# Mutating a nanobody against a diguanylate cyclase

The target is a diguanylate cyclase from the Rhizobium/Agrobacterium group, possibly just one domain of it. The site combines a helical face bearing phenylalanines and methionines with a neighboring strand.

Target sequence: MLSIEDFYRLGAPIVSDCIEGERACSIAIIDIDRLFRISEQHGPDCADYVLQEFGSNLIQLSSDLDISVAHLGQDQFGLLLVGLNSDRATEAFDRLRYELSLRPIGWKGEMINVTVSVGVAEVYGPETFDNYLNAAEQFLFMAKMSGRNQVVSDHTFAVAAH

Starting nanobody: EVQVVESGGGLVQPGGSLRLSCAASGFSSSGVRIIIGWYRQAPGNQHERVAIINYEGRTEYPDSVKGRFTISRDNAKNTGYLQMNSLKSEDTAVYYCATLLIYPSGLAYIYWGQGTQVTVSS

The two are predicted to dock like this:
């Protein structure tokens, strides 16, 4: 898993290379829903365990695909997905989200229900990494406003997005 | 096809008011949940969220506009409104409506309008 500094430092050249090479690329931000409530109900060690377990799932996913993953702090993870357009990234994260929602995490004899929300932005034109990351953050906020446990992406077309 | 259309932008003096409208159409509203958001972009800046209202009527505002801007919605018309009061020169931007459609399938997509210019100038 990348450090926060390396994620931001490497993101700009990777995005630039994808645009120049006309290669599909997406940026996602994942939030573990209501992690503070898990901490309140089961203690901070439980919240840390949930965070660690989900982070391990993301690392496993990144080993199978060209995906860079960073823990952005608190309950958020940033992902840079080379070779995946927004539609394919959205489908992959919706499957991950759905499977997580069906299988509670076991901790000290208890079953902890966990969901995630995801914002997905497609890299499609001459914009900076920071602007695409900001777009993903805004889509994540919309997912939270939808009631969480949701993957949100923009409708993909070349010109009018954002 | 889904269409999102903004209206109500214009030129206004500092301290003045404007009301923006955002109409969403081109989809069957049966089973679709809708979240309406307003964003703005000034030249050289990133998009800034200025208001969101979800399908239950819950709203969110950043501190920069809280108390001055009010988002509302008319569910029968799939239309959102942004009432902007006590406008400042810093509010000058292109304002975009973003409409999140959550389909019965569980898929959720954002549709953007074309933008409407708001200029606050004496």
């Amino acid at each position: 898993m990348l450090s926060i500094e390396d994620f931001y430092r490497l993101g700009a050249p990777i995005v630039s290379d994808c645009i120049e090479g006309e290669r599909a690329c997406s940026i996602a931000i994942i939030d573990i829903d209501r992690l503070f409530r898990i901490s309140e109900q089961h203690g901070p060690d439980c919240a840390d365990y949930v965070l660690q377990e989900f982070g391990s799932n993301l690392i496993q996913l990144s080993s199978d695909l060209d995906i860079s993953v960073a823990h952005l702090g608190q309950d958020q993870f940033g992902l840079l997905l080379v070779g995946l357009n927004s539609d394919r990234a959205t489908e992959a994260f919706d499957r991950l989200r759905y499977e997580l929602s069906l299988r509670p995490i076991g901790w000290k004899g208890e079953m902890i229900n966990v969901t995630v929300s995801v914002g997905v932005a497609e890299v499609y034109g001459p914009e900076t990494f920071d602007n695409y990351l900001n777009a993903a953050e805004q889509f994540l906020f919309m997912a939270k406003m939808s009631g969480r446990n949701q993957v949100v992406s923009d409708h993909t077309f070349a010109v009018a997005a954002h | 096809e889904v269409q999102v259309v903004e209206s109500g932008g214009g030129l206004v003096q500092p301290g003045g008011s404007l009301r923006l409208s955002c109409a969403a159409s081109g989809f069957s509203s049966s089973g679709v949940r809708i979240i309406i958001g307003w964003y703005r972009q000034a030249p050289g800046n990133q998009h800034e969220r200025v208001a969101i209202i979800n399908y239950e009527g819950r709203t969110e505002y950043p501190d920069s506009v809280k108390g001055r801007f009010t988002i509302s919605r008319d569910n029968a018309k799939n239309t959102g409104y942004l009432q902007m009061n006590s406008l400042k020169s810093e509010d000058t931007a292109v304002y975009y409506c973003a409409t999140l459609l959550i389909y019965p399938s569980g898929l959720a997509y954002i549709y953007w309008g074309q933008g409407t210019q708001v200029t606050v100038s004496s």

Numbering runs sequentially along each chain, without an antibody scheme. All structures and outcomes here are computed, and no experiment supports the statements about binding.

At the start, the nanobody's CDR1, CDR2 and framework cover target F141, M142 and M145, while CDR3 follows the target strand from Q150 to D154. Each variant is compared with the parent, meaning the best design so far.

## Variant 1: E60->I

Binder E60, in CDR2, rests against target F141 and M145. With isoleucine there, the design ranks far lower, and no reliable binding arrangement emerges. Hydrophobic neighbors do not guarantee that a hydrophobic replacement suits; glutamate may offer them its flexible stem while keeping its charge in water.

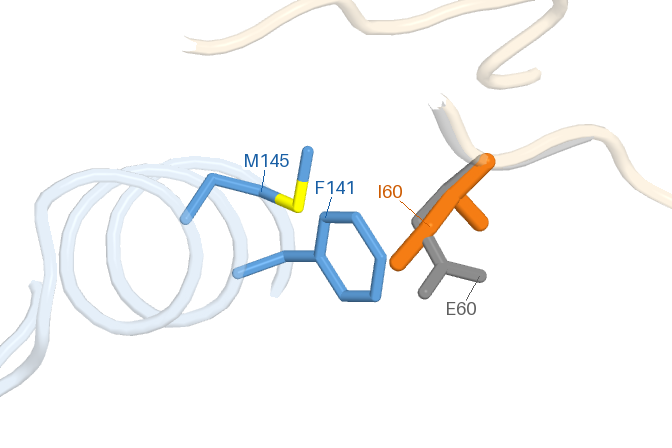
E60->I laid onto the parent's pose, with the old side chain gray, the new one orange, and target F141 and M145 blue. Only one of the repeated predictions is pictured each time, with dashes for its possible hydrogen bonds; only those that persist from model to model count as bonds in the text.

## Variant 2: I35->A

In CDR1, I35 contacts target M145 and S146. Trimming it to alanine makes predicted binding much weaker and leaves the nanobody's placement uncertain. A lone methyl probably cannot cover this part of the helix.

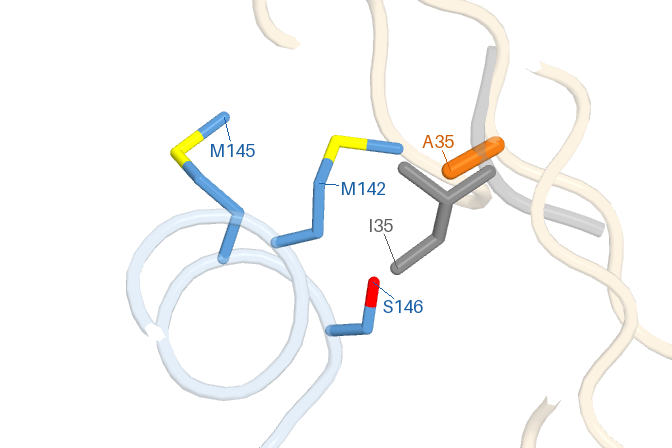
I35->A beside target M142, M145 and S146.

## Variant 3: R58->G, P104->R, Y109->S

R58 in CDR2 grazes target M145. In CDR3, P104 has no lasting contact and Y109 only brushes target S153. The variant falls far below the parent, with no dependable pose. These sparse contacts do not explain the drop, though adding a glycine and removing a proline could alter loop shape.

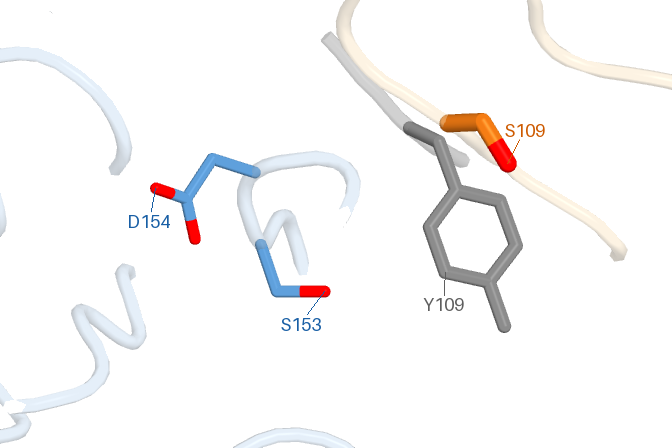
Y109->S overlaid on the parent's pose near target S153 and D154.

## Variant 4: N54->D, Y55->G, Y109->F

CDR2 residues N54 and Y55 hydrogen-bond to the backbone of target M145 and S146, respectively. Y55 also leans on S146, and binder Y109 skims target S153. Predicted binding is far weaker, and the complex is unresolved. Aspartate may be a poor partner for backbone carbonyls and glycine may loosen the loop, but neither effect is isolated.

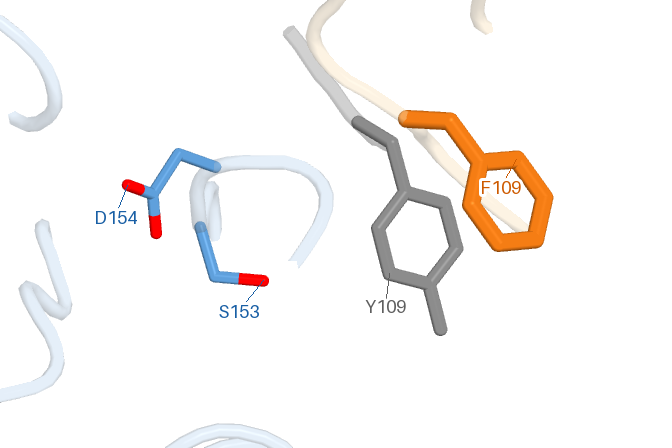
Y109->F superimposed on the parent's pose by target S153 and D154.

## Variant 5: Y55->F, L100->A, I110->V

Y55 touches target S146 and bonds to its backbone. In CDR3, L100 and I110 both contact target M142 and V152; I110 also meets F139 and forms backbone hydrogen bonds with S153 and H155. This combination ranks higher and becomes the parent.

F55 stays against S146 without the hydrogen bond, and A100 only grazes M142. V110 gives up V152 but keeps its other contacts. Meanwhile, binder A108 picks up target V152, and Y109 reaches target T90. Smaller side chains may let CDR3 settle better along the strand, although no single mutation can take the credit.

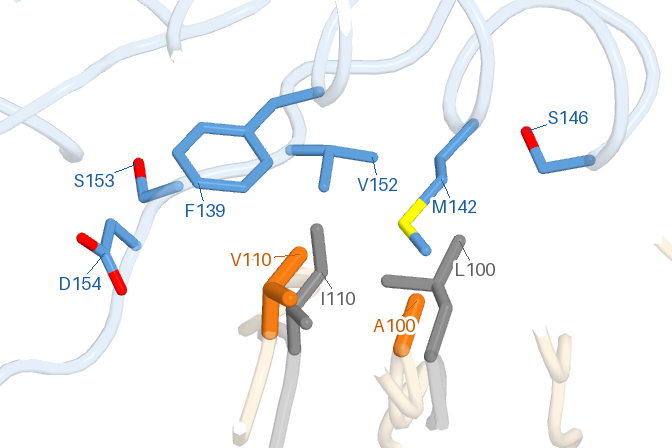
I110->V and L100->A among target F139, M142, V152 and S153.

## Variant 6: I35->Y, A108->I, Y109->P

I35 sits against target M145 and S146. In CDR3, A108 touches target V152 and pairs with the S153 backbone, while Y109 contacts T90, S153 and H155. The result ranks much lower and cannot be placed reliably. The larger side chains could crowd the interface, or proline could distort the strand pairing.

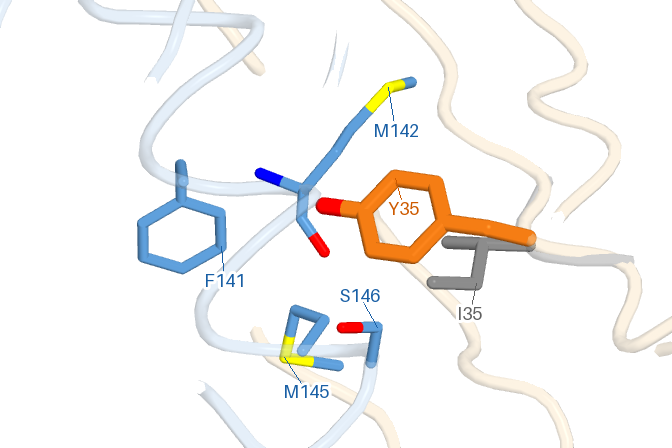
I35->Y laid onto the parent's pose, facing target F141, M142, M145 and S146.

## Variant 7: I35->A

This mutation recurs in the current parent, where I35 still meets target M145 and S146. Predicted binding again weakens sharply, with no settled pose. The same loss in both backgrounds suggests that isoleucine's bulk matters here.

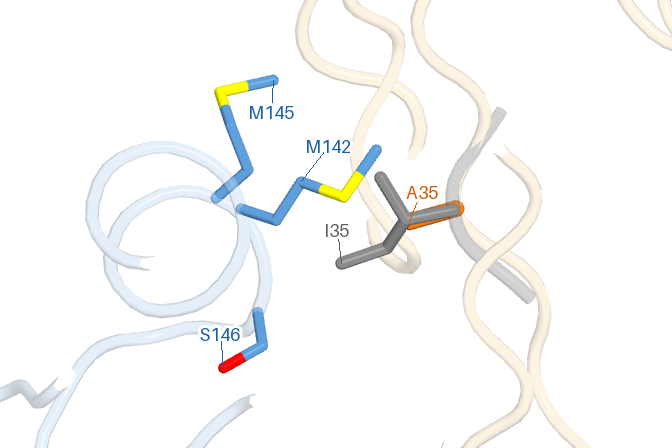
I35->A overlaid on the parent's pose next to target M142, M145 and S146.

## Variant 8: G106->L

The backbone of G106, in CDR3, hydrogen-bonds to target Q150. The leucine variant ranks lower. That bond disappears, leaving only glancing contact with target N149, Q150 and V151. Binder Y109 also loses target T90, although framework W112 gains a hydrogen bond to target D154. Glycine probably allows a backbone shape that leucine adopts less easily.

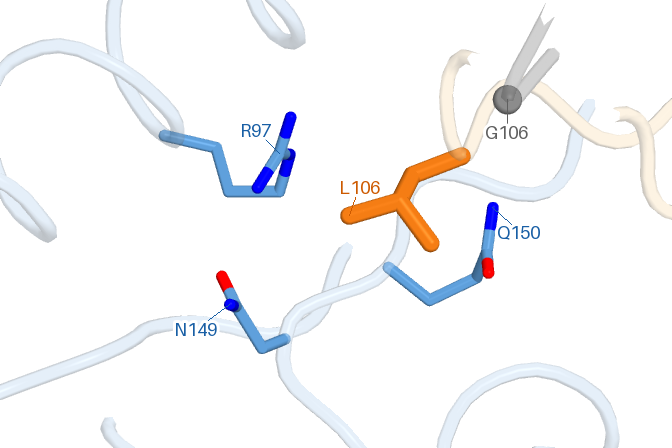
G106->L near target R97, N149 and Q150.

## Variant 9: F55->Y, E60->G, V110->I

F55 touches target S146, and E60 lies against F141 and M145. V110 contacts target F139 and M142 while its backbone pairs with S153 and H155. Predicted binding is much weaker, and no clear docking emerges. Two mutations restore starting residues, now alongside A100, and the third removes a contacting side chain; any of them could contribute.

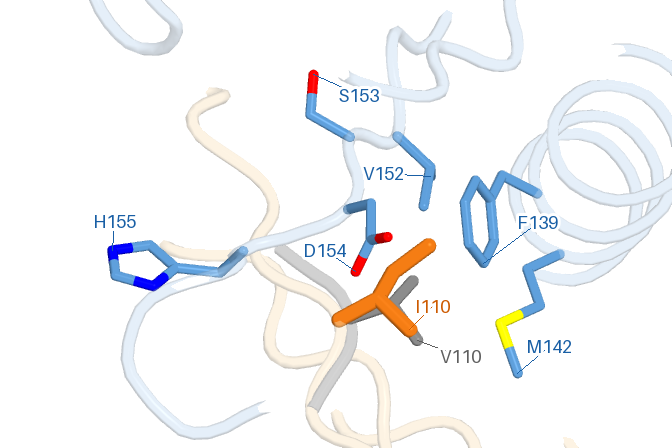
V110->I placed on the parent's pose among target F139, M142, V152 and H155.

## Variant 10: I35->P, I52->P, F55->V

I35 contacts target M145 and S146, I52 in CDR2 spans F141, M142 and M145, and F55 meets S146. The ranking drops steeply, with no trustworthy pose. Proline lacks a backbone NH, so these mutations may disturb the nanobody's own strands as well as its packing against the helix.

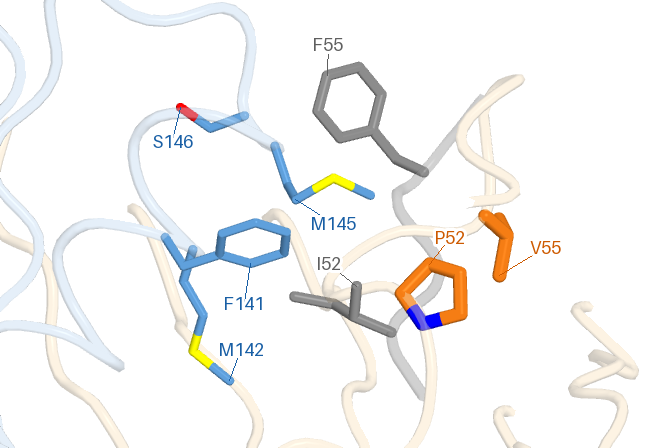
I52->P and F55->V overlaid on the parent's pose by target F141, M142, M145 and S146.

## Variant 11: V110->F

V110 nestles against target F139 and M142 and pairs with the backbone of S153 and H155. Phenylalanine gives far weaker predicted binding and an uncertain pose. The ring is plausibly too large to fit while that pairing holds.

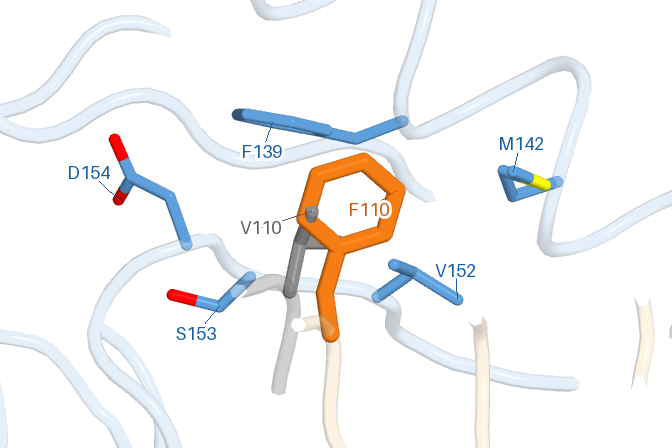
V110->F beside target F139, M142, V152 and S153.

## Variant 12: G37->K, L107->T, Y111->A

G37 in CDR1 lightly touches target M142. In CDR3, L107 lies against target D94 and Y111 against H155. This variant ranks far lower, without a well-defined complex. A lysine near the hydrophobic M142 could be costly, as could losing the tyrosine ring, but the effects cannot be separated.

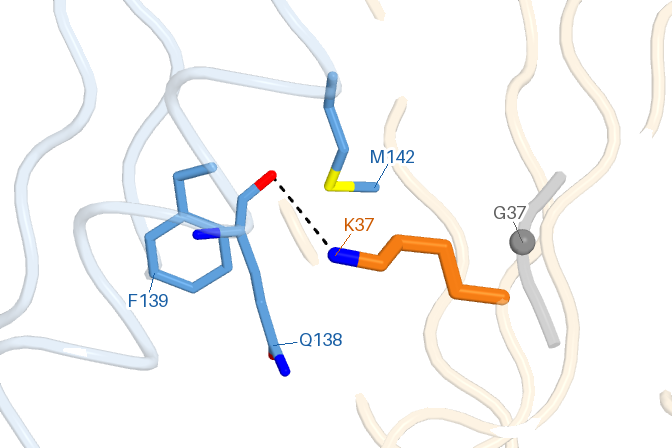
G37->K facing target Q138, F139 and M142.

## Variant 13: I52->L, L107->K, V110->L

I52 covers target F141, M142 and M145, and L107 meets D94. V110 sits at target F139 and M142 with its backbone paired. Predicted binding falls a long way, leaving no dependable contacts to inspect. Leucine branches farther from the backbone than isoleucine or valine and may fit these positions poorly, though this variant alone cannot assign blame.

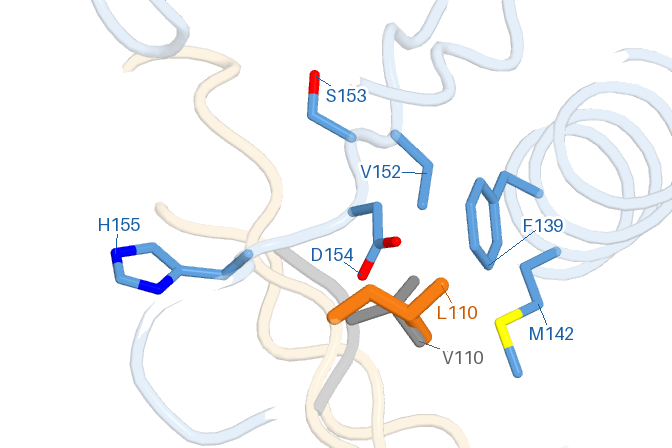
V110->L superimposed on the parent's pose near target F139, M142, V152 and H155.

## Variant 14: E60->F, Y109->N, V110->Y

E60 contacts target F141 and M145, Y109 touches T90, S153 and H155, and V110 meets F139 and M142. Together the mutations rank far below the parent, and the placement is unreliable. Tyrosine at 110 may crowd the site as phenylalanine seems to, and the other changes may add to the loss.

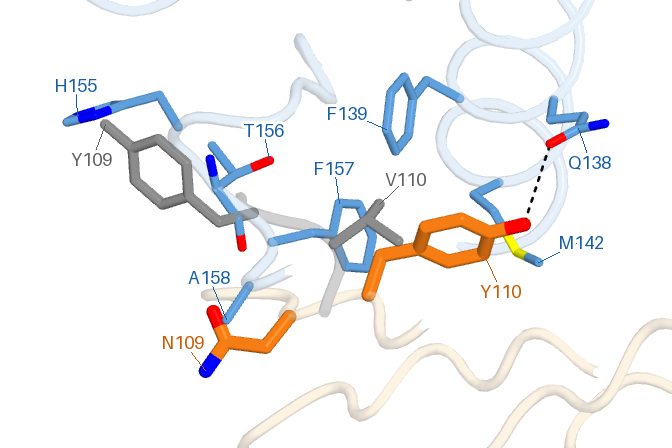
V110->Y and Y109->N with target Q138, F139, M142 and H155.

## Variant 15: V110->I

Only V110 changes, returning to its starting identity beside target F139 and M142. Predicted binding is much weaker, with no convincing pose. The contacts do not explain so large an effect from one carbon. Since isoleucine is accommodated in the starting design, its fit probably depends on the background, perhaps on how CDR3 sits once A100 is present.

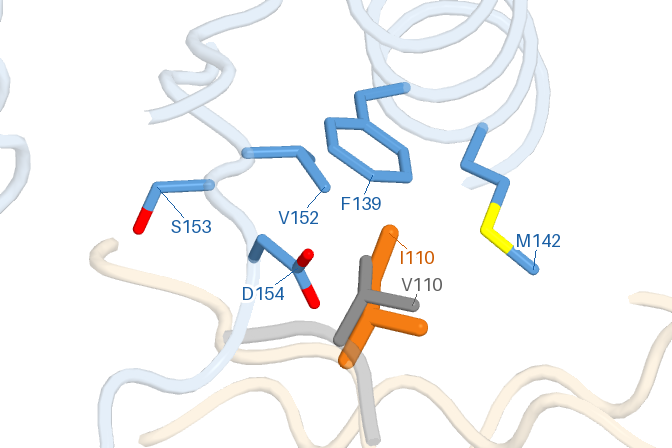
V110->I next to target F139, M142, V152 and S153.

## Variant 16: L107->K

L107, in CDR3, rests against target D94. With lysine, the design ranks higher, and the mutation is kept. K107 forms a salt bridge with target E91, and a positive charge likely suits this acidic patch better than a hydrocarbon does. That points to I52->L, V110->L or both as the likely trouble in variant 13.

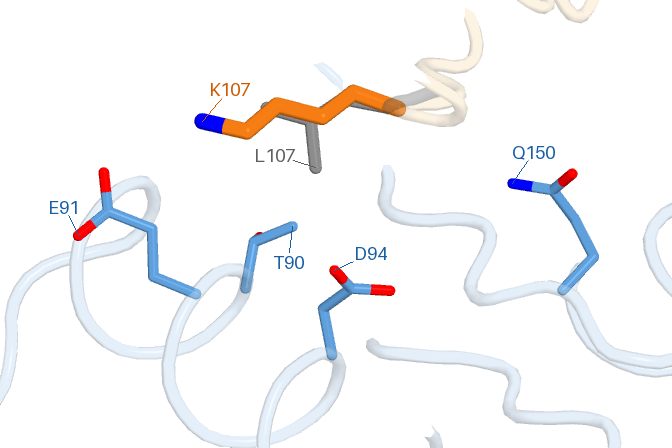
L107->K near target T90, E91, D94 and Q150.

## The design with Y55->F, L100->A, L107->K and I110->V

Variant 16 is the best overall. It ranks far higher than the start, and its predicted interface is moderately confident.

Final sequence: EVQVVESGGGLVQPGGSLRLSCAASGFSSSGVRIIIGWYRQAPGNQHERVAIINFEGRTEYPDSVKGRFTISRDNAKNTGYLQMNSLKSEDTAVYYCATALIYPSGKAYVYWGQGTQVTVSS

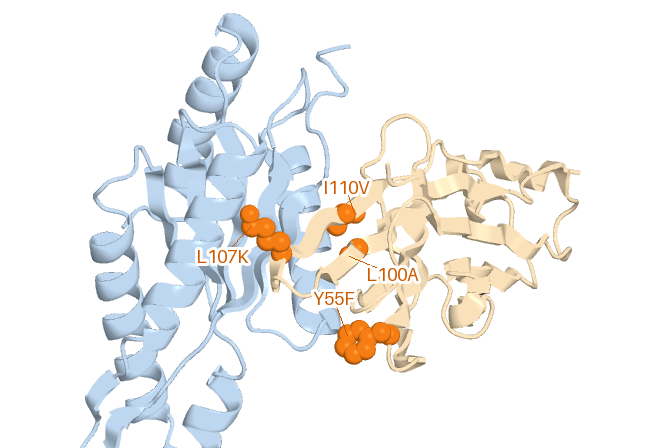
The final complex, with the target pale blue, the binder pale orange, and side chains that differ from the start as orange spheres.

## What this target wants from a binder

The predictions favor closely fitted cover over target F141, M142 and M145, supplied by binder I35, I52 and probably the stem of E60. Binder N54 bonds to the M145 backbone, and F55 and I102 rest on S146. Framework Y39, Q46, H47, R49 and W112 also contact the helix, though their importance is untested.

In CDR3, the predictions favor glycine at 106, a positive side chain at 107 for target E91, and compact residues at 100, 108 and 110, with the last two pairing to the target backbone. Support for A100 and F55 comes only from their combination with V110.

The clearest things to avoid are enlarging V110 in this background, shrinking I35 to alanine, and placing isoleucine at 60 or leucine at 106. Prolines in contacting segments also look unfavorable, though they appear only alongside other mutations.